# Side-chain edits in a minibinder against glutathione S-transferase

The target was a glutathione S-transferase from flowering plants (Mesangiospermae).

Target sequence: MAGEEVILLSVYPSMFSMRVRIALAEKGVKYELKEEDLTNKSLLLLEMNSVHKKVPVLLHNGKPILESLIIVQYIDEVWHDKNPLEPSDPYERAQARFWADFIDKKVPCKISLQWAAKGEELEAAKKEFIEALKVLEGELGDKPYFGGEEFGYVDVALIPFYSWFHAYETCGNFKIGAQCPKFAAWAKRCMQRESVSKSLADPEKVYDFVLILKKYCGVE

Starting binder, 63 residues: GSKLSDEEFEEFREMFKEAAKKFREAAREASENGNSDSMSDLFSAFEELADLYFQFQKALDRR

Modelled complex:
């Protein structure tokens, strides 16, 4: 009934698109993946997300749902009977949403800054990134997942960035596992889930891209 | 196998160079200001660079 037509507008390297792919896979929802070209965006994308003109966009029976974490909430509500992602308790749900917001404000920008920074700026970006991961590691505590005993909403929000960790560690000359061992163990647990391992970009392909990116950013 | 022309390779290099300039400028602004708009612009520029690279990789692999 709720799964008549599901289309995801996506690009391969988008960590935000990976969130939606994981959520759909956790629910066992069949969908059509439509790859976009951000340098030549389709008329469909421009029409369905006229406000931001960005991926991901979920089309459910022709109706667009925008913003990756809003899309994940929508998926969780529509297909609520399988692998719930958000807690039923309103306080716990508010806390999960707080941590997803923390991730969005701290993680993508710190990863991105590393590719363009040198010297003291690079070291500052590395320090800030590790500090953010330590805060998240504190919230994880002794739980197997941020969702507790079960894989949940915060885990979906965060795990897509793992696809970039090899590149980030190599370019920054540090090891996340040395400074955040519980976080590293958590990532490996998440990767054991088929929904995660099949939805993330290939770390080796991401690393190859970053080598080229650094060349263009570093030669100036 | 088929090959891309020298002109097609040069077009990619110029497009990537321009996207990289946009990314570097966005990174500088984000580092200086750190507000939500400059951080959003930085990540958007990053995604455009990544997508351009992977689109080019697809073109190299086509038959």
């Amino acid at each position: 009934m709720a799964g008549e037509e599901v289309i995801l507008l996506s690009v391969y390297p988008s960590m935000f698109s990976m969130r939606v792919r994981i959520a759909l896979a956790e629910k066992g929802v069949k969908y059509e993946l439509k790859e976009e070209d951000l340098t030549n965006k389709s008329l469909l994308l421009l029409e369905m997300n006229s406000v931001h003109k960005k991926v991901p966009v979920l089309l459910h029976n022709g109706k667009p749902i925008l913003e990756s974490l809003i899309i994940v909430q929508y998926i969780d509500e529509v297909w609520h009977d399988k692998n719930p992602l958000e807690p039923s308790d309103p306080y716990e749900r508010a806390q999960a949403r707080f941590w997803a917001d923390f991730i969005d404000k701290k993680v993508p920008c710190k990863i991105s800054l590393q590719w363009a920074a040198k010297g003291e700026e690079l070291e500052a970006a590395k320090k800030e990134f590790i500090e953010a991961l330590k805060v998240l590691e504190g919230e994880l505590g002794d739980k197997p997942y941020f969702g507790g005993e079960e894989f949940g909403y915060v885990d979906v929000a965060l795990i897509p960035f793992y696809s970039w960790f090899h590149a980030y560690e190599t370019c920054g000359n540090f090891k996340i596992g040395a400074q955040c061992p519980k976080f590293a163990a958590w990532a490996k647990r998440c990767m054991q889930r088929e929904s995660v391992s099949k939805s993330l970009a290939d770390p080796e392909k991401v690393y190859d891209f970053v080598l080229i990116l650094k060349k263009y950013c570093g030669v100036e | 196998g088929s090959k891309l022309s020298d002109e097609e390779f040069e077009e990619f290099r110029e497009m990537f160079k321009e996207a990289a300039k946009k990314f570097r400028e966005a990174a500088r602004e984000a580092s200086e200001n750190g507000n939500s708009d400059s951080m959003s612009d930085l990540f958007s520029a990053f995604e455009e660079l990544a997508d351009l690279y992977f689109q080019f990789q697809k073109a190299l692999d086509r038959r």

All structures and binding effects described here were predicted by computation, and none was measured experimentally.

## Variant 1: Leu42→Phe

Leu42→Phe, in the binder's second helix, was predicted to be tolerated. Leucine had rested against target Ser112 and Leu113, whereas the larger ring met Ser112 and Pro108. Gains and losses elsewhere suggested a rearrangement of the packing with no net benefit. The starting design remained the parent for the next edit.

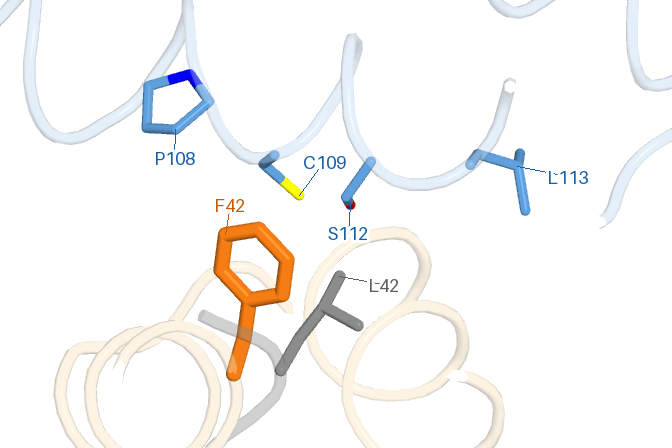
Leu42→Phe near target Pro108, Ser112 and Leu113, with the old side chain in gray, the new one in orange and target residues in blue. The close-ups each come from a single predicted structure, whose polar contacts are dashed; only those that persist from model to model count as bonds in the text.

## Variant 2: Met15→Lys

Met15→Lys, in the binder's first helix, was superior by the score and became the parent. Neither side chain held a steady contact with the target, so the contacts did not explain the gain.

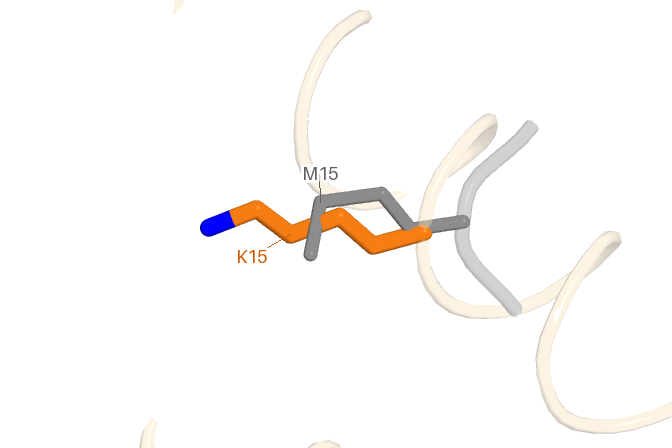
Met15→Lys, with no target residue close enough to be drawn.

## Variant 3: Ala19→Tyr + Met39→Gln

Ala19→Tyr + Met39→Gln was predicted to be advantageous, and both edits were carried forward. In the first helix, Tyr19 reached target Thr39, which alanine had not steadily touched, and binder Lys15 now lay against that threonine and hydrogen-bonded to it. In the second helix, Gln39 kept methionine's contact with target Cys109. The added contact around Thr39 was a plausible cause, although the edits were not tested separately.

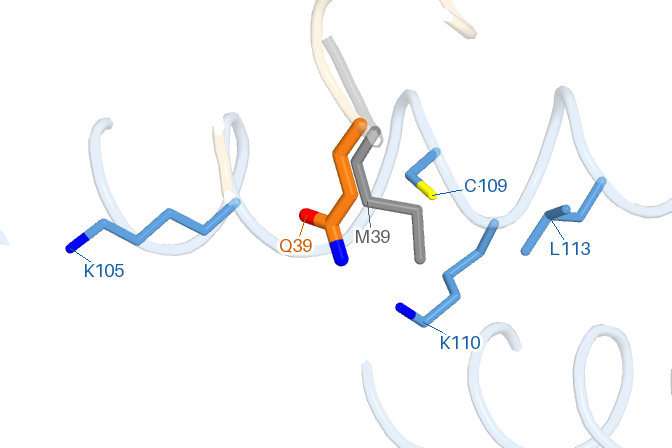
Met39→Gln among target Lys105, Cys109, Lys110 and Leu113.

## Variant 4: Leu42→Phe

On the updated parent, Leu42→Phe left the score essentially unchanged and was not kept. The ring took over leucine's contacts with target Ser112 and Leu113, while binder Phe23 lost touch with Ser112. The site appeared to have room for an aromatic side chain without rewarding it.

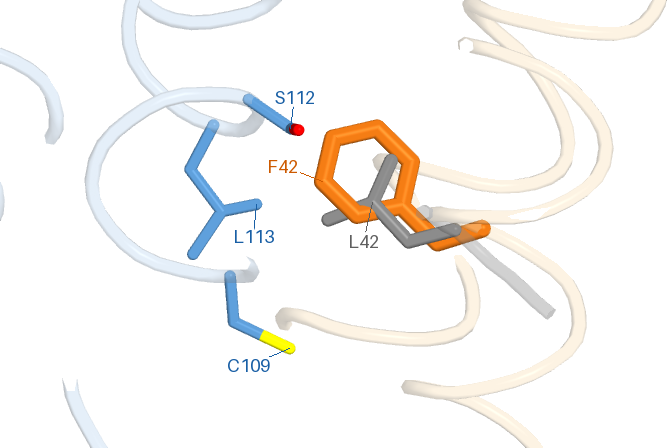
Leu42→Phe beside target Cys109, Ser112 and Leu113.

## Variant 5: Phe46→Val + Asp51→Tyr

The second-helix pair Phe46→Val + Asp51→Tyr was far inferior by the score and was discarded. Phe46 had filled a largely hydrophobic site lined by target Ser112, Trp115, Trp164, Phe209 and Leu213, of which valine reached only Trp164. Tyr51 formed a hydrogen bond to target Asp37 but gave up aspartate's contact with Val11 and its bond to the Leu38 backbone. Binder Phe54 also slipped off target Phe209. An underfilled site at 46, excess bulk at 51, or both could have been responsible.

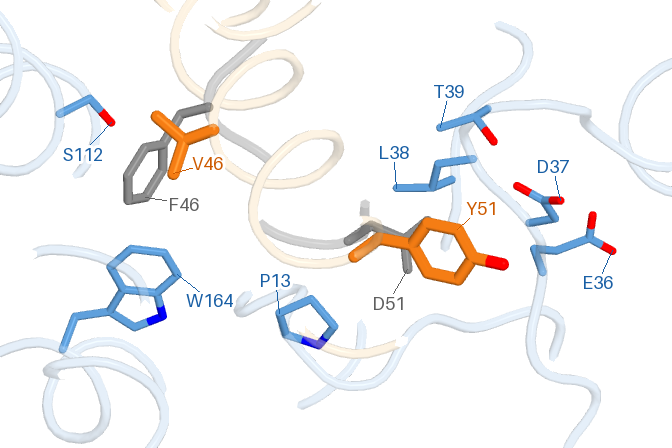
Phe46→Val + Asp51→Tyr with target Glu36, Asp37, Leu38, Ser112 and Trp164.

## Variant 6: Leu52→Asp

Leu52→Asp, in the second helix, was predicted to be severely damaging and was dropped. Both side chains touched target Thr39, so the contacts alone did not account for the loss. The carboxylate may have been costly to shield from water, or repelled by the acidic Glu36 and Asp37 of the same target loop.

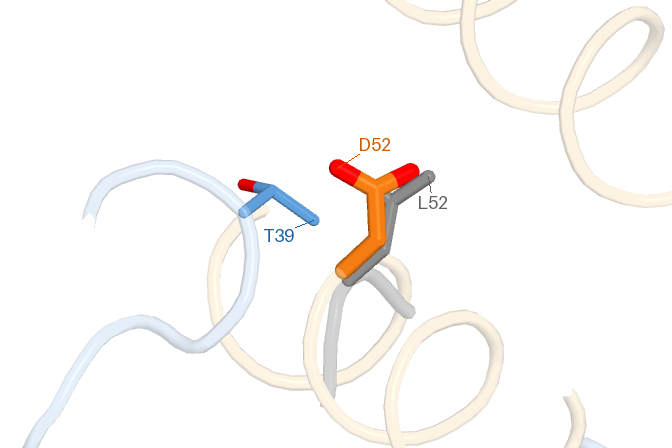
Leu52→Asp next to target Thr39.

## Variant 7: Lys17→Leu + Phe23→Asp + Phe43→Tyr + Glu47→His

Lys17→Leu + Phe23→Asp + Phe43→Tyr + Glu47→His scored far below the parent and was rejected. The complex could not be modelled reliably, so only the old contacts were informative. Binder Lys17 had touched target Tyr216, Phe43 had lain against target Met15, Phe16 and Pro108, and Glu47 had hydrogen-bonded to target Ser14. Binder Phe23 had covered a mostly nonpolar patch including target Trp115, Ala116, Leu213 and Cys217. Placing a charge there was a likely liability, but no edit could be singled out.

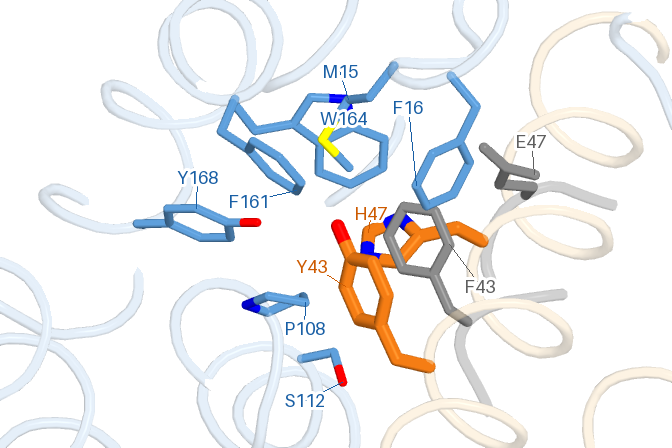
Phe43→Tyr + Glu47→His with target Met15, Phe16, Pro108 and Trp164.

## Variant 8: Phe16→Tyr + Phe23→Leu + Arg24→Asn + Phe46→Leu

The combination Phe16→Tyr + Phe23→Leu + Arg24→Asn + Phe46→Leu was inferior by the score, and the parent stood. Binder Tyr16 gained a hydrogen bond to the backbone of target Leu213 but left Phe209. Leu23 retained only Leu213 from the patch that phenylalanine had covered. Asn24 lost arginine's bond to the target Tyr216 backbone and only grazed Cys217, while Leu46 no longer reached target Ser112 or Leu213. Together the edits thinned the packing against the target's C-terminal helix, which probably outweighed the new bond.

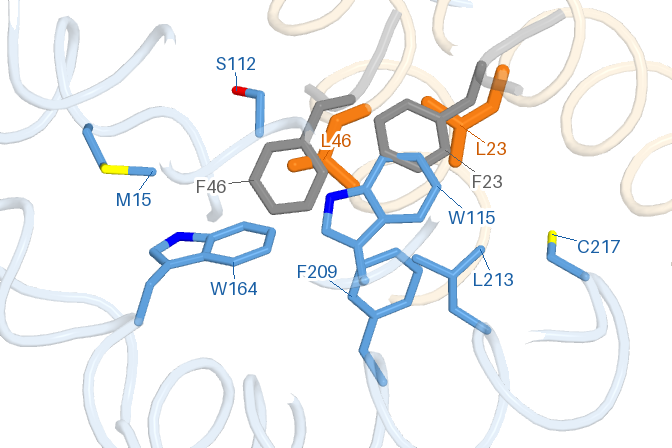
Phe23→Leu + Phe46→Leu with target Trp115, Trp164, Phe209, Leu213 and Cys217.

## Variant 9: Phe54→Glu

Phe54→Glu, late in the second helix, was predicted to be strongly damaging and was not retained. The ring had sat among target Tyr12, Pro13, Lys205, Val206 and Phe209, and with glutamate no dependable binding arrangement emerged. Despite the lysine, this pocket appeared to call for a large nonpolar group.

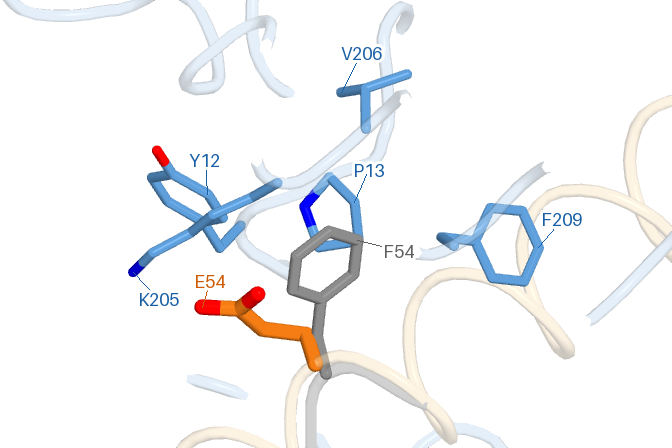
Phe54→Glu among target Tyr12, Pro13, Lys205, Val206 and Phe209.

## Variant 10: Ser40→Thr

Ser40→Thr, in the second helix, was predicted to be tolerated but was not adopted. Serine had hydrogen-bonded to target Lys54, which threonine only brushed. Elsewhere, binder Leu42 gained contact with target Cys109, and binder Gln55 with target Asp37. The lost bond was apparently either minor or offset by these gains.

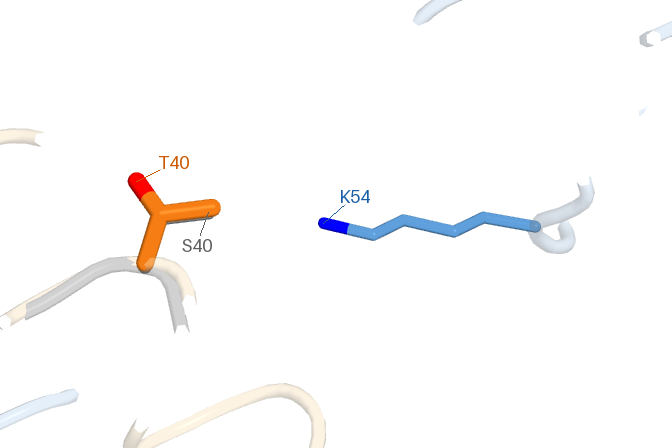
Ser40→Thr near target Lys54.

## Variant 11: Arg13→Val + Tyr19→Pro + Ser31→Asn + Leu49→His

Arg13→Val + Tyr19→Pro + Ser31→Asn + Leu49→His was inferior by a wide margin and was set aside. Binder Val13 sat closer against target Tyr216 than arginine had, but Pro19 and Lys15 both lost target Thr39. Asn31 lacked serine's hydrogen bond to target Glu121. His49 kept target Phe209 while exchanging Leu213 for Tyr216. Proline within the first helix and a polar ring on a hydrophobic surface were both plausible causes, and their effects could not be separated.

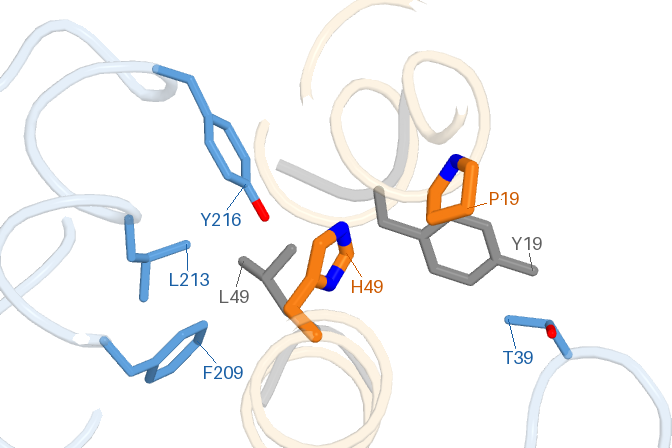
Tyr19→Pro + Leu49→His with target Thr39, Phe209, Leu213 and Tyr216.

## Variant 12: Phe54→Asn

Predicted to be damaging, Phe54→Asn was not carried forward. Asparagine touched only target Tyr12, leaving Pro13, Lys205, Val206 and Phe209. The penalty was milder than with glutamate, which suggested that losing the ring was costly in itself and that a negative charge added to the cost.

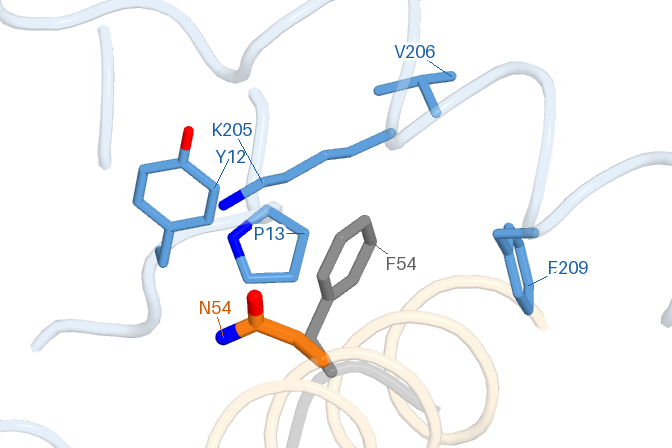
Phe54→Asn beside target Tyr12, Pro13, Lys205, Val206 and Phe209.

## Variant 13: Asp51→Ser

Asp51→Ser was superior by the score and became the parent. Aspartate had placed its negative charge close to that of target Asp37. Serine removed this pairing while keeping the contacts with target Val11 and Leu38, including the hydrogen bond to the Leu38 backbone. Binder Gln55 also bonded to the target Glu35 backbone, although some packing was lost elsewhere. Relief of repulsion with the backbone bond intact probably explained the gain; Tyr51 in variant 5 had also removed the charge but had lost that bond.

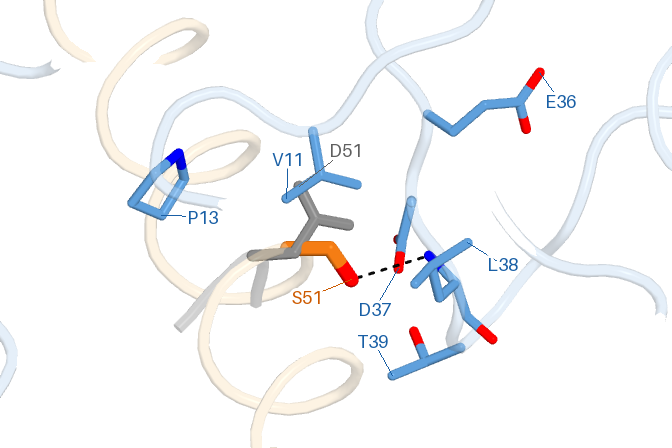
Asp51→Ser with target Val11, Glu36, Asp37 and Leu38.

## Variant 14: Gln39→Arg

Gln39→Arg made no appreciable difference to the score, and glutamine stayed. Arginine lay against target Cys109, as glutamine and methionine had, and its charge found no partner. The contact seemed to need little more than a long side chain.

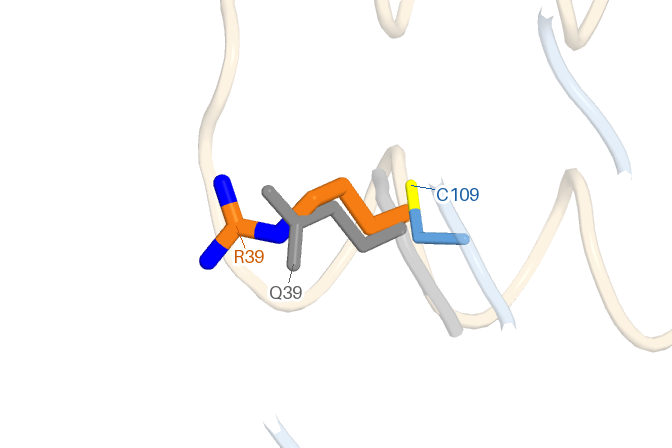
Gln39→Arg next to target Cys109.

## Variant 15: Arg13→Pro + Leu42→Tyr

Arg13→Pro + Leu42→Tyr was predicted to be damaging, and neither edit was kept. Binder Tyr42 preserved leucine's contacts with target Ser112 and Leu113 and added hydrogen bonds to both. Pro13 lost arginine's marginal contact with target Tyr216, and binder Phe43 left target Phe16. Because phenylalanine had been tolerated at 42, bulk alone was an unlikely cause. Proline may have disturbed the first helix, or the tyrosine hydroxyl may have been costly to bury.

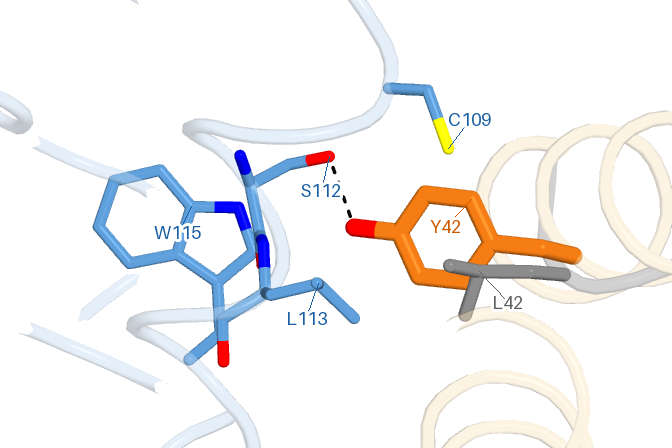
Leu42→Tyr with target Cys109, Ser112, Leu113 and Trp115.

## Variant 16: Lys17→Ala + Phe43→Leu + Phe46→Gln + Glu47→Asp

Lys17→Ala + Phe43→Leu + Phe46→Gln + Glu47→Asp was predicted to be advantageous and became the parent. Binder Ala17 still touched target Tyr216, and Asp47 preserved the hydrogen bond to target Ser14. Leu43 kept target Phe16 and Pro108 but released Met15. Gln46 gave up target Phe209 and Leu213, stayed against Trp164, and hydrogen-bonded to Ser112 and Trp115. These bonds, which valine and leucine side chains could not offer, may have compensated for the missing ring. The gain could be credited only to the set as a whole.

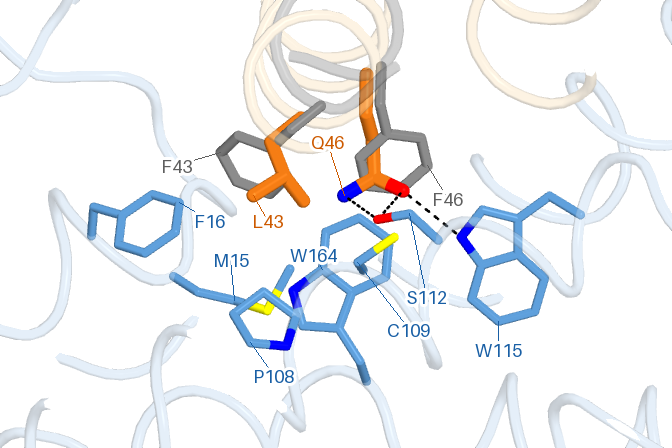
Phe43→Leu + Phe46→Gln with target Phe16, Pro108, Ser112, Trp115 and Trp164.

## Variant 17: Ser31→Ile

Ser31→Ile, in the first helix, was predicted to be tolerated, and the parent was retained. Isoleucine made fuller contact with target Leu113 and Glu121, which serine had only skimmed in this parent. The lack of benefit suggested that the position was peripheral.

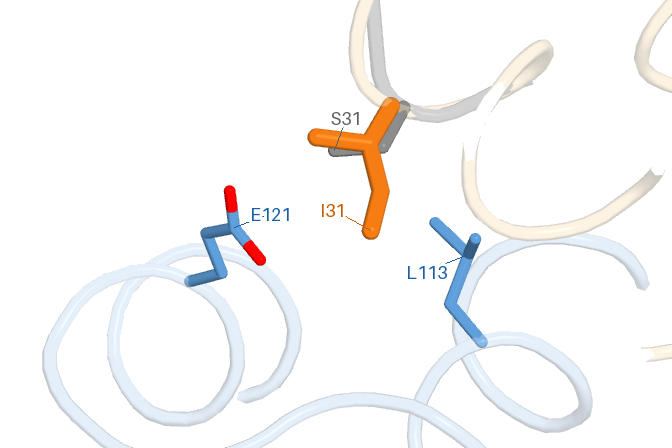
Ser31→Ile beside target Leu113 and Glu121.

## The final design and the target's preferences

Variant 16 was the best design overall, far superior to the start by the score, and its interface was predicted with confidence. It carried Met15→Lys, Lys17→Ala, Ala19→Tyr, Met39→Gln, Phe43→Leu, Phe46→Gln, Glu47→Asp and Asp51→Ser.

Final sequence: GSKLSDEEFEEFREKFAEYAKKFREAAREASENGNSDSQSDLLSAQDELASLYFQFQKALDRR

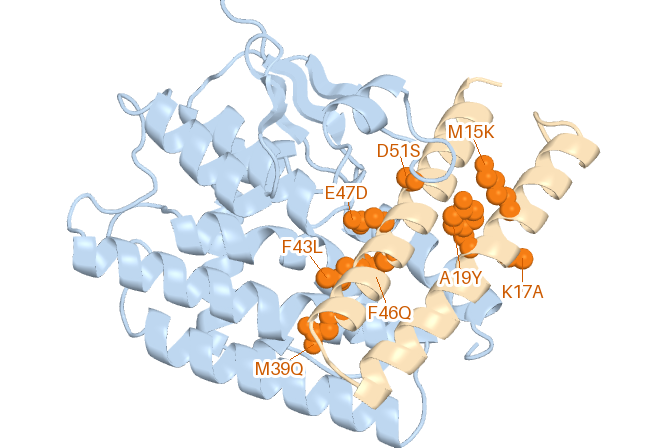
The final complex, with the target in pale blue, the binder in pale orange and side chains that differ from the start as orange spheres.

The predictions favored a hydrophobic core against the target's C-terminal helix. The clearest requirement was a large nonpolar side chain at binder position 54, where phenylalanine met target Tyr12, Pro13 and Phe209. Binder Phe16 and Phe23 covered the surface from target Phe209 to Cys217, with Arg24 bonded to the Tyr216 backbone, although these were changed only in groups.

Along the target loop from Glu36 to Thr39, the predictions favored a small, uncharged hydrogen-bonding residue at binder position 51 and leucine over aspartate at 52. Binder Lys15 and Tyr19 added contact with target Thr39. As part of a combined change, glutamine at 46 suited target Ser112 and Trp115, alongside leucine at 43 and an acid at 47 bonded to target Ser14. Binder positions 31, 39, 40 and 42 accepted some substitutions without benefit.

The predictions argued against polar or acidic replacements for binder Phe54 and against negative charge at 51 or 52. With less certainty, since those edits came in groups, they also disfavored proline in the first helix, a charge at 23, and smaller nonpolar side chains at 23 or 46.